A nanobody against a Chryseobacterium plasmid stabilization protein

The target was a plasmid stabilization protein from the Chryseobacterium group, possibly a single domain of it.

Target sequence: MKIEVTERFRDKVKRQMQYIALDKPLAAKKLNQLIFRKIKNISNYPKINRKSIFFEDENIRDLIVKGYLIVYEILSDEDKIVVFGFYKWEEKL

Starting nanobody, numbered sequentially along the chain: DVQLVESGGGSVQAGGSLRLSCAASGKASTLAVMGWFRQAPGKEREGVAAGNRIDDTTYYADSVKGRFTVSLDNAENTVYLQMNSLKPEDTALYYCAATAKIRRGHLVPANYDYWGQGTQVTVSS

Folding the sequences together gives this model.
């Protein structure tokens, strides 16, 4: 399956990594590498990740990486996966 | 359990600007969409603007496009509404609203689960 990543997703990840890098540049680099490595692995088992908590659609899945949700859609008819959502799970105490 | 608190309402002359803020508390990290609705006396509540927190897409009523801007601060669970070039027709009680699920109809009140108490905006000619 082909993996496509939207420009909005790339921009959101870039902004978050830039924010982290202000204090922890090596951690930001490692996290960025981990995110895109996990994204590449989606094509191996597209349905292994749970159904998205934000959508009523079984083809939209949530990949969890270090407290982030990476939201993607499986488009089987087009033999592709589109990675479009990036969300940080953060609660204020 | 989610609570929404609006602020920033007030009175301005036509052509002026206001900025509304809405902070979500409680389980606010579960919210997928936050937005603004308004209701003038004797009229039905109508959608103004909304933001999708998952992909940052924004939606606007035709009557406010080009004048109003919705923006999100996801770290603070806060949505803003920058209102420029205000008209007397914008006079209304403005409500913050939010929902945990993305549905069709981003400016439809029935699709929102949580509501603030509202903040008054008055635009004099």
């Amino acid at each position: 399956m082909k993996i496509e990543v939207t420009e909005r997703f790339r921009d959101k990840v870039k902004r978050q990594m830039q924010y982290i890098a202000l204090d922890k540049p090596l951690a930001a680099k490692k996290l960025n590498q981990l995110i895109f490595r996990k994204i590449k692995n989606i094509s191996n088992y597209p349905k292994i990740n749970r159904k998205s908590i934000f959508f009523e659609d079984e083809n939209i899945r949530d990949l969890i990486v270090k407290g982030y949700l990476i939201v993607y859609e499986i488009l089987s008819d087009e033999d592709k996966i589109v990675v479009f959502g990036f969300y940080k799970w953060e609660e204020k105490l | 359990d989610v609570q929404l608190v609006e602020s920033g309402g007030g009175s301005v002359q036509a052509g002026g600007s206001l900025r509304l803020s809405c902070a979500a508390s409680g389980k606010a990290s579960t919210l997928a969409v936050m937005g603004w609705f308004r209701q003038a006396p004797g009229k039905e509540r109508e959608g103004v603007a909304a933001g999708n927190r998952i992909d940052d897409t924004t939606y606007y009523a035709d009557s406010v496009k080009g004048r109003f801007t919705v923006s999100l601060d996801n770290a603070e669970n806060t949505v803003y509404l920058q209102m420029n070039s205000l008209k007397p027709e914008d006079t209304a009680l403005y409500y913050c609203a939010a929902t945990a699920k993305i549905r069709r109809g981003h400016l439809v009140p029935a699709n929102y689960d949580y509501w603030g108490q509202g903040t008054q905006v008055t635009v004099s000619s």

All structures and binding outcomes here were predicted by computation, and none was measured in an experiment.

Applied to the starting binder, T30K with I54M was predicted to be highly detrimental to binding. The binder's Thr30, in CDR1, had only grazed the target's Phe54, Tyr87 and Trp89. Its Ile54, in CDR2, had nestled against the target's Phe54, Val71, Gly85 and Tyr87, with backbone hydrogen bonds to Lys12 and Phe86. The variant could not be placed reliably on the target. Losing such a well-connected isoleucine seemed the likelier cause, although Lys30 could have contributed.

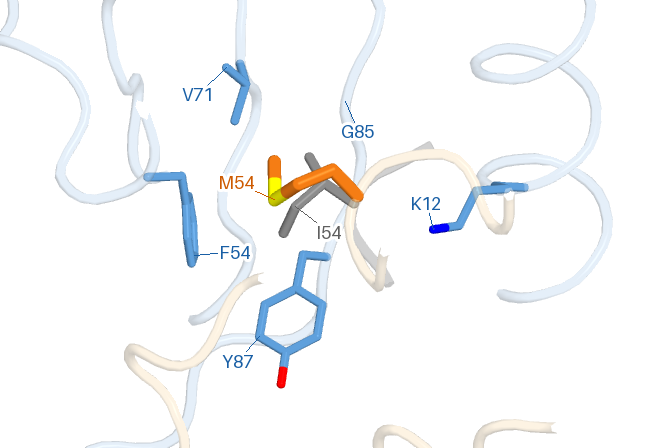
I54M beside the target's Phe54, Val71 and Tyr87, with the old side chain in gray, the new one in orange and target residues in blue. Each close-up shows one of several predicted models, with close polar atoms joined by dashes; the text counts only contacts that most of the models share.

The variant combining I54M with A100M had sharply reduced predicted affinity and no dependable binding mode. The binder's Ala100, in CDR3, had sat at the margin of the target's Ile53 and Phe54. With I54M common to both variants, suspicion fell on position 54: methionine is hydrophobic, but its long, flexible chain may substitute poorly for a compact, branched one.

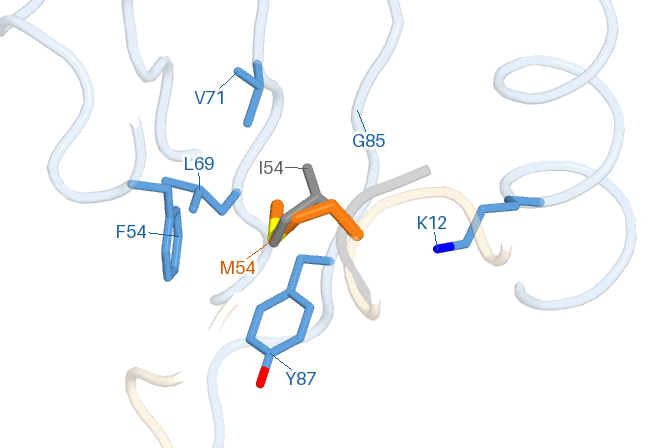
I54M among the target's Phe54, Leu69, Val71 and Tyr87.

Against the parent sequence, I54T with T57S was computed to be much weaker. The binder's Thr57, in CDR2, had merely brushed the target's Arg8, and the new complex was too uncertain to interpret. Threonine kept the branching of Ile54 but was smaller and polar, plausibly a poor match for its hydrophobic surroundings.

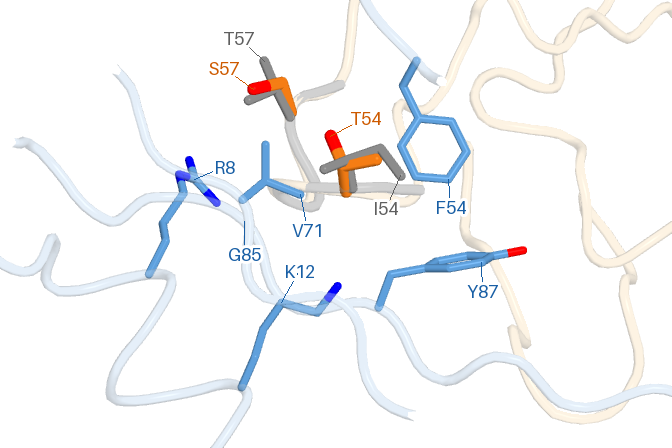
I54T and T57S laid onto the earlier pose, near the target's Arg8, Phe54, Val71 and Tyr87.

R53M with I54D was predicted to harm binding severely, leaving no credible complex. The binder's Arg53, in CDR2, had rested against and hydrogen-bonded to the target's Tyr87, while its backbone bonded to Lys12. Both side chains changed together, but burying an aspartate's charge in place of Ile54 would probably have been costly by itself.

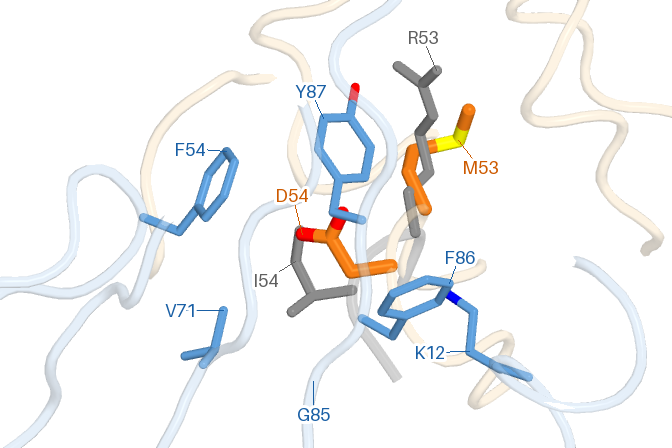
I54D and R53M laid onto the earlier pose, near the target's Lys12, Phe54, Val71 and Tyr87.

The T30H and L31I variant, altered twice in CDR1, was neutral for predicted affinity. His30 lay against the target's Trp89, while Ile31 touched Tyr87 as lightly as Leu31 had. Elsewhere, the binder's Asp56 gained contact with the target's Arg8 but lost its salt bridge to Arg15, and Ile54 lost both backbone hydrogen bonds. Gains and losses may have cancelled, and the parent sequence was kept.

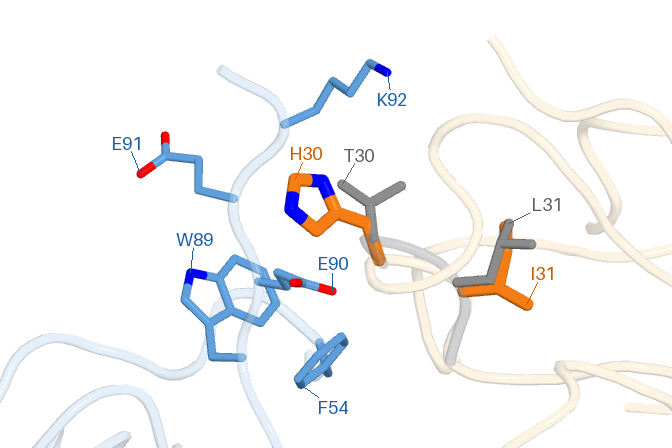
T30H and L31I with the target's Phe54, Trp89, Glu90 and Lys92.

Compared with the parent sequence, L31Q with D55G was far weaker in the prediction and had no settled orientation. The binder's Leu31 had only skimmed the target's Tyr87, and Asp55, in CDR2, had lightly touched Arg8, Lys12 and Phe84. Such slight contacts did not explain the loss. Glycine may have loosened the loop next to Ile54, or glutamine may have unsettled CDR1.

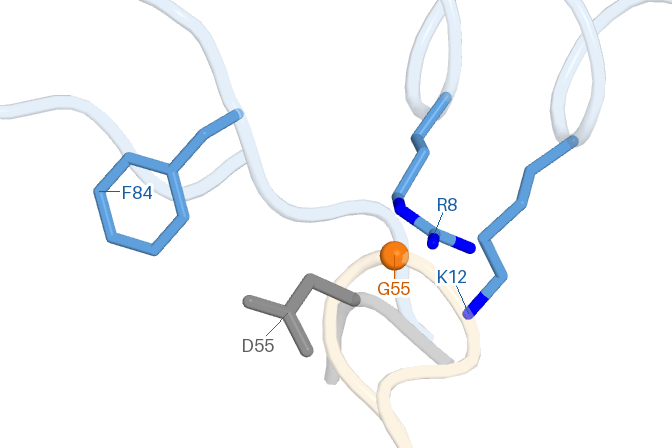
D55G laid onto the earlier pose, beside the target's Arg8, Lys12 and Phe84.

I102V alone, in CDR3, was predicted to benefit binding, and it entered the parent sequence. Like the isoleucine, Val102 made a backbone-to-backbone hydrogen bond with the target's Phe54 and leaned on Phe55. The unchanged contacts offered no explanation, though the shorter branched side chain may have fitted more comfortably.

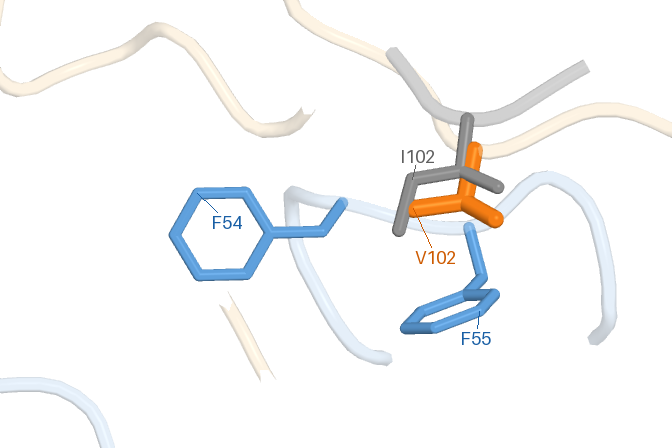
I102V next to the target's Phe54 and Phe55.

The I54M and R103N variant showed a steep fall in predicted affinity, again without a trustworthy complex. Besides replacing Ile54, it removed the CDR3 arginine that had formed a salt bridge with the target's Glu56. Given the earlier I54M variants, the value of that salt bridge could not be judged.

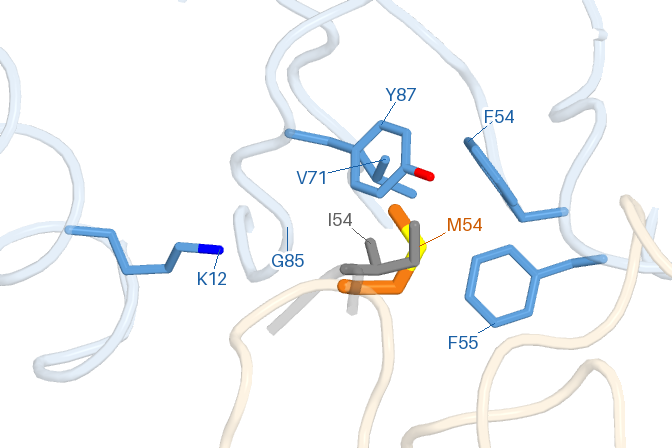
I54M with the target's Phe54, Phe55, Val71 and Tyr87.

Relative to the parent sequence, A28L with T57A was computed to be stronger, and both mutations were carried forward. Leu28, in CDR1, remained as marginal to the target's Tyr87 as alanine had been. Ala57 settled against the target's Arg8, which threonine had only grazed, while the binder's Ile54 lost its backbone bond to Lys12. A smaller side chain at 57 may have allowed a closer approach, but neither mutation was tested alone here.

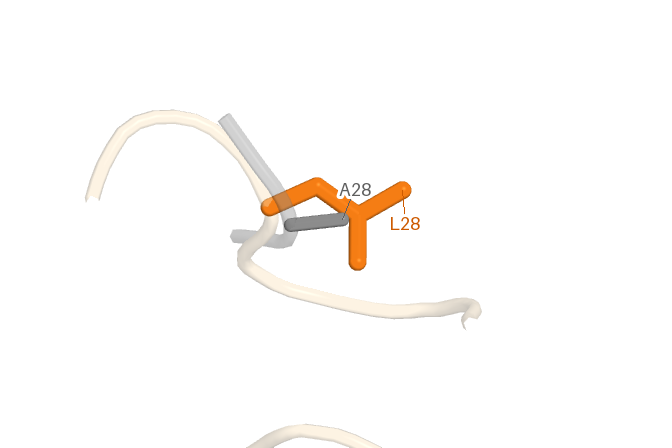
A28L, with no target residue close enough to be drawn.

S29L with T30L, both in CDR1, was predicted to be beneficial, and the pair joined the parent sequence. The binder's Ser29 had made a backbone hydrogen bond to the target's Tyr87, whereas Leu29 held no consistent contact. Leu30, however, lay against the target's Ile53, Phe54, Tyr87 and Trp89, where threonine had made only glancing contact. Leucine suited this largely aromatic patch chemically, although the gain belonged to the pair.

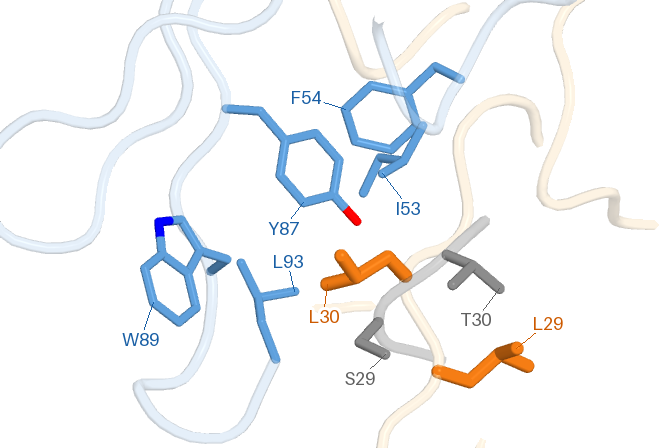
T30L and S29L near the target's Ile53, Phe54, Tyr87 and Trp89.

The K101S variant, a single change in CDR3, suffered a large drop in predicted affinity and could not be positioned with confidence. The binder's Lys101 had lain along the target's Phe54 and hydrogen-bonded to the backbone of Ile53. Lysine offers a long hydrocarbon stem with a donor at its tip, and serine was presumably too short for either role.

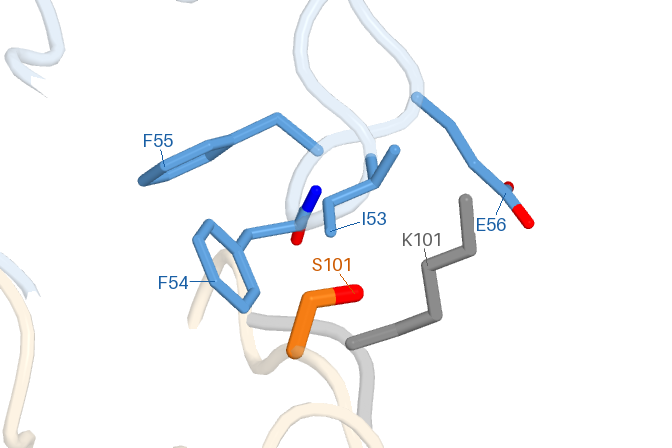
K101S laid onto the earlier pose, beside the target's Ile53, Phe54, Phe55 and Glu56.

Set against the parent sequence, the reversion L28A was predicted to be equivalent, and Leu28 stayed. Neither side chain engaged the target consistently. The binder's Leu29 gained contacts with the target's Tyr87 and Trp89 and took over a backbone bond to Tyr87 from Leu31, while Leu30 lost touch with Ile53. This indifference hinted that T57A had mattered more in the earlier pair.

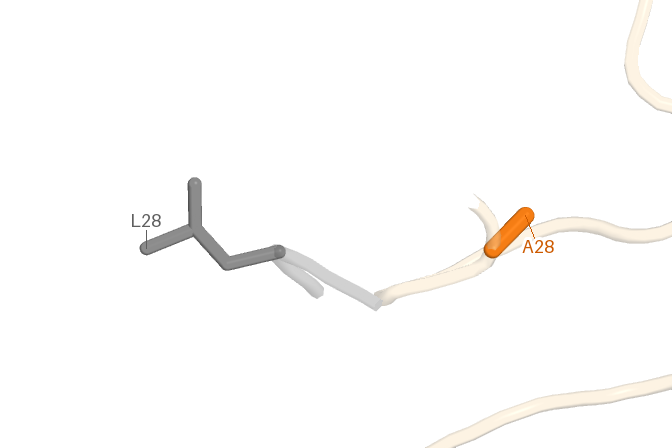
L28A, with the old binder laid onto the new pose and no target residue close enough to be drawn.

D55V with V102M was predicted to be very damaging to binding, and no reliable complex emerged. Valine removed the binder's negative charge near the target's Arg8 and Lys12, while methionine put a longer, unbranched chain where Val102 had met Phe55. Either could have been responsible, although both variants lacking Asp55 had now fared badly.

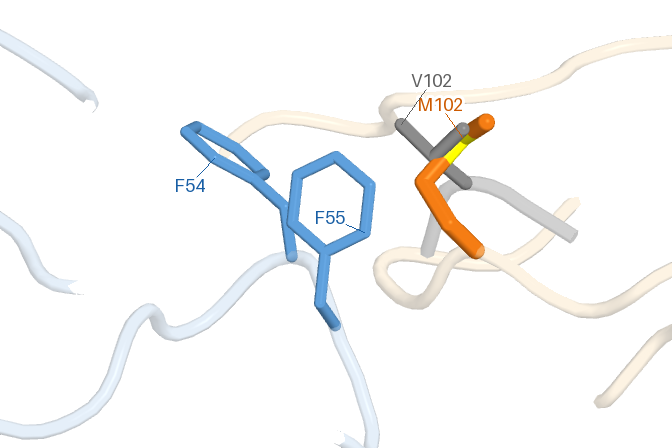
V102M beside the target's Phe54 and Phe55.

The L30G variant left predicted affinity about unchanged and was not adopted. Gly30 gave up leucine's contacts with the target's Ile53, Phe54, Tyr87 and Trp89 but made a backbone hydrogen bond to Tyr87. Meanwhile, the binder's Leu29 reached the target's Trp89 and Glu90, and Ile54 regained its bond to Lys12. CDR1 apparently could compensate by rearranging, so Leu30 was dispensable despite its extensive contacts.

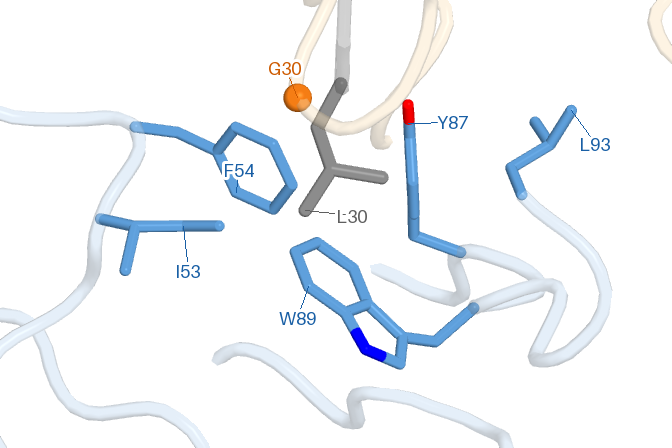
L30G with the target's Ile53, Phe54, Tyr87 and Trp89.

Next to the parent sequence, A32S with R53S was computed to be far weaker, with no well-defined placement. The binder's Ala32, in CDR1, had sat against the target's Phe54, where a hydroxyl might be unwelcome. R53S also removed the arginine side chain that had engaged the target's Tyr87, and the two effects could not be separated.

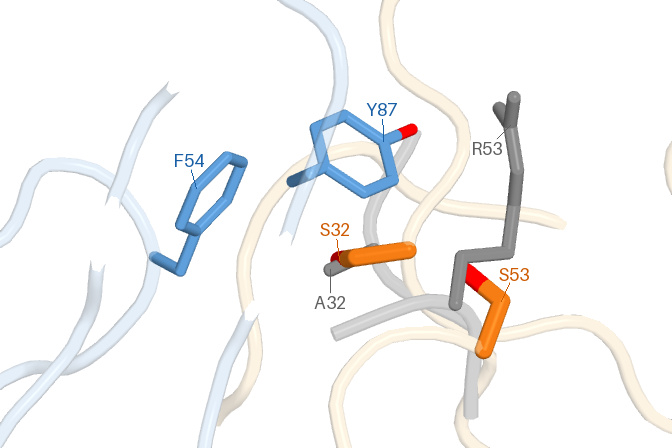
R53S and A32S laid out with the target's Phe54 and Tyr87.

L29I with R53G was predicted to favor binding, and both mutations were retained. Ile29, like leucine, made no lasting contact. Gly53 kept the backbone hydrogen bond to the target's Lys12 while giving up arginine's interactions with Tyr87. The arginine was therefore not essential here, which cast more suspicion on I54D and A32S in the earlier pairs. The contacts did not explain the gain, although glycine may have eased the CDR2 backbone into place.

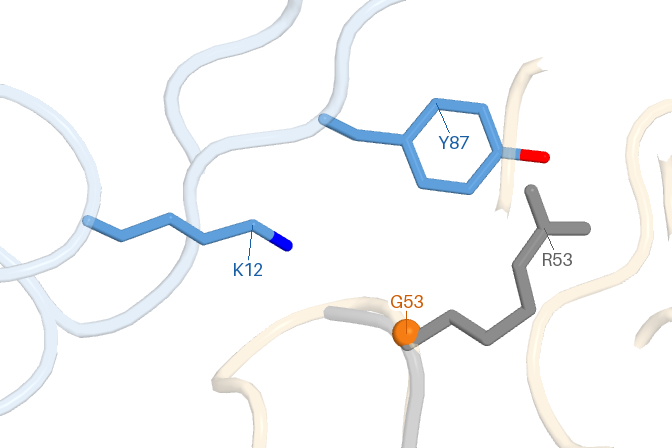
R53G near the target's Lys12 and Tyr87.

That variant was the best overall, with a confidently modelled interface and far stronger predicted binding than the starting nanobody. It carried A28L, S29I, T30L, R53G, T57A and I102V.

Final sequence: DVQLVESGGGSVQAGGSLRLSCAASGKLILLAVMGWFRQAPGKEREGVAAGNGIDDATYYADSVKGRFTVSLDNAENTVYLQMNSLKPEDTALYYCAATAKVRRGHLVPANYDYWGQGTQVTVSS

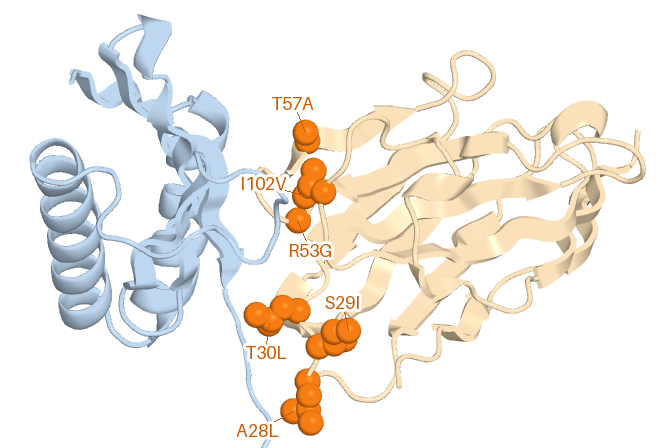
The whole final complex, with the target in pale blue, the binder in pale orange and side chains that differ from the start as orange spheres.

For this target, the predictions favored a binder built around the aromatic surface of Phe54 and Tyr87. Binder position 54 was best left as isoleucine, contacting those rings and Val71 while its backbone paired with the strand at Phe86. Every variant with methionine, threonine or aspartate there fared much worse, though always alongside a second mutation. In CDR3, the target's loop from Ile53 to Phe55 favored a long hydrogen-bond donor at binder position 101, where serine in place of lysine was very costly, and a small branched residue at 102, preferably valine.

The target's basic helical face suited the binder's Asp56, which formed salt bridges with Lys12 and Arg15 and was never mutated. Glycine at 53 and alanine at 57 belonged to favorable pairs. Binder positions 28 to 30 were more forgiving, with leucine at 30 a good but optional partner for the aromatic patch. On the more tentative evidence of paired mutations, the predictions also favored keeping Asp55 and avoiding polar replacements for Leu31 and Ala32.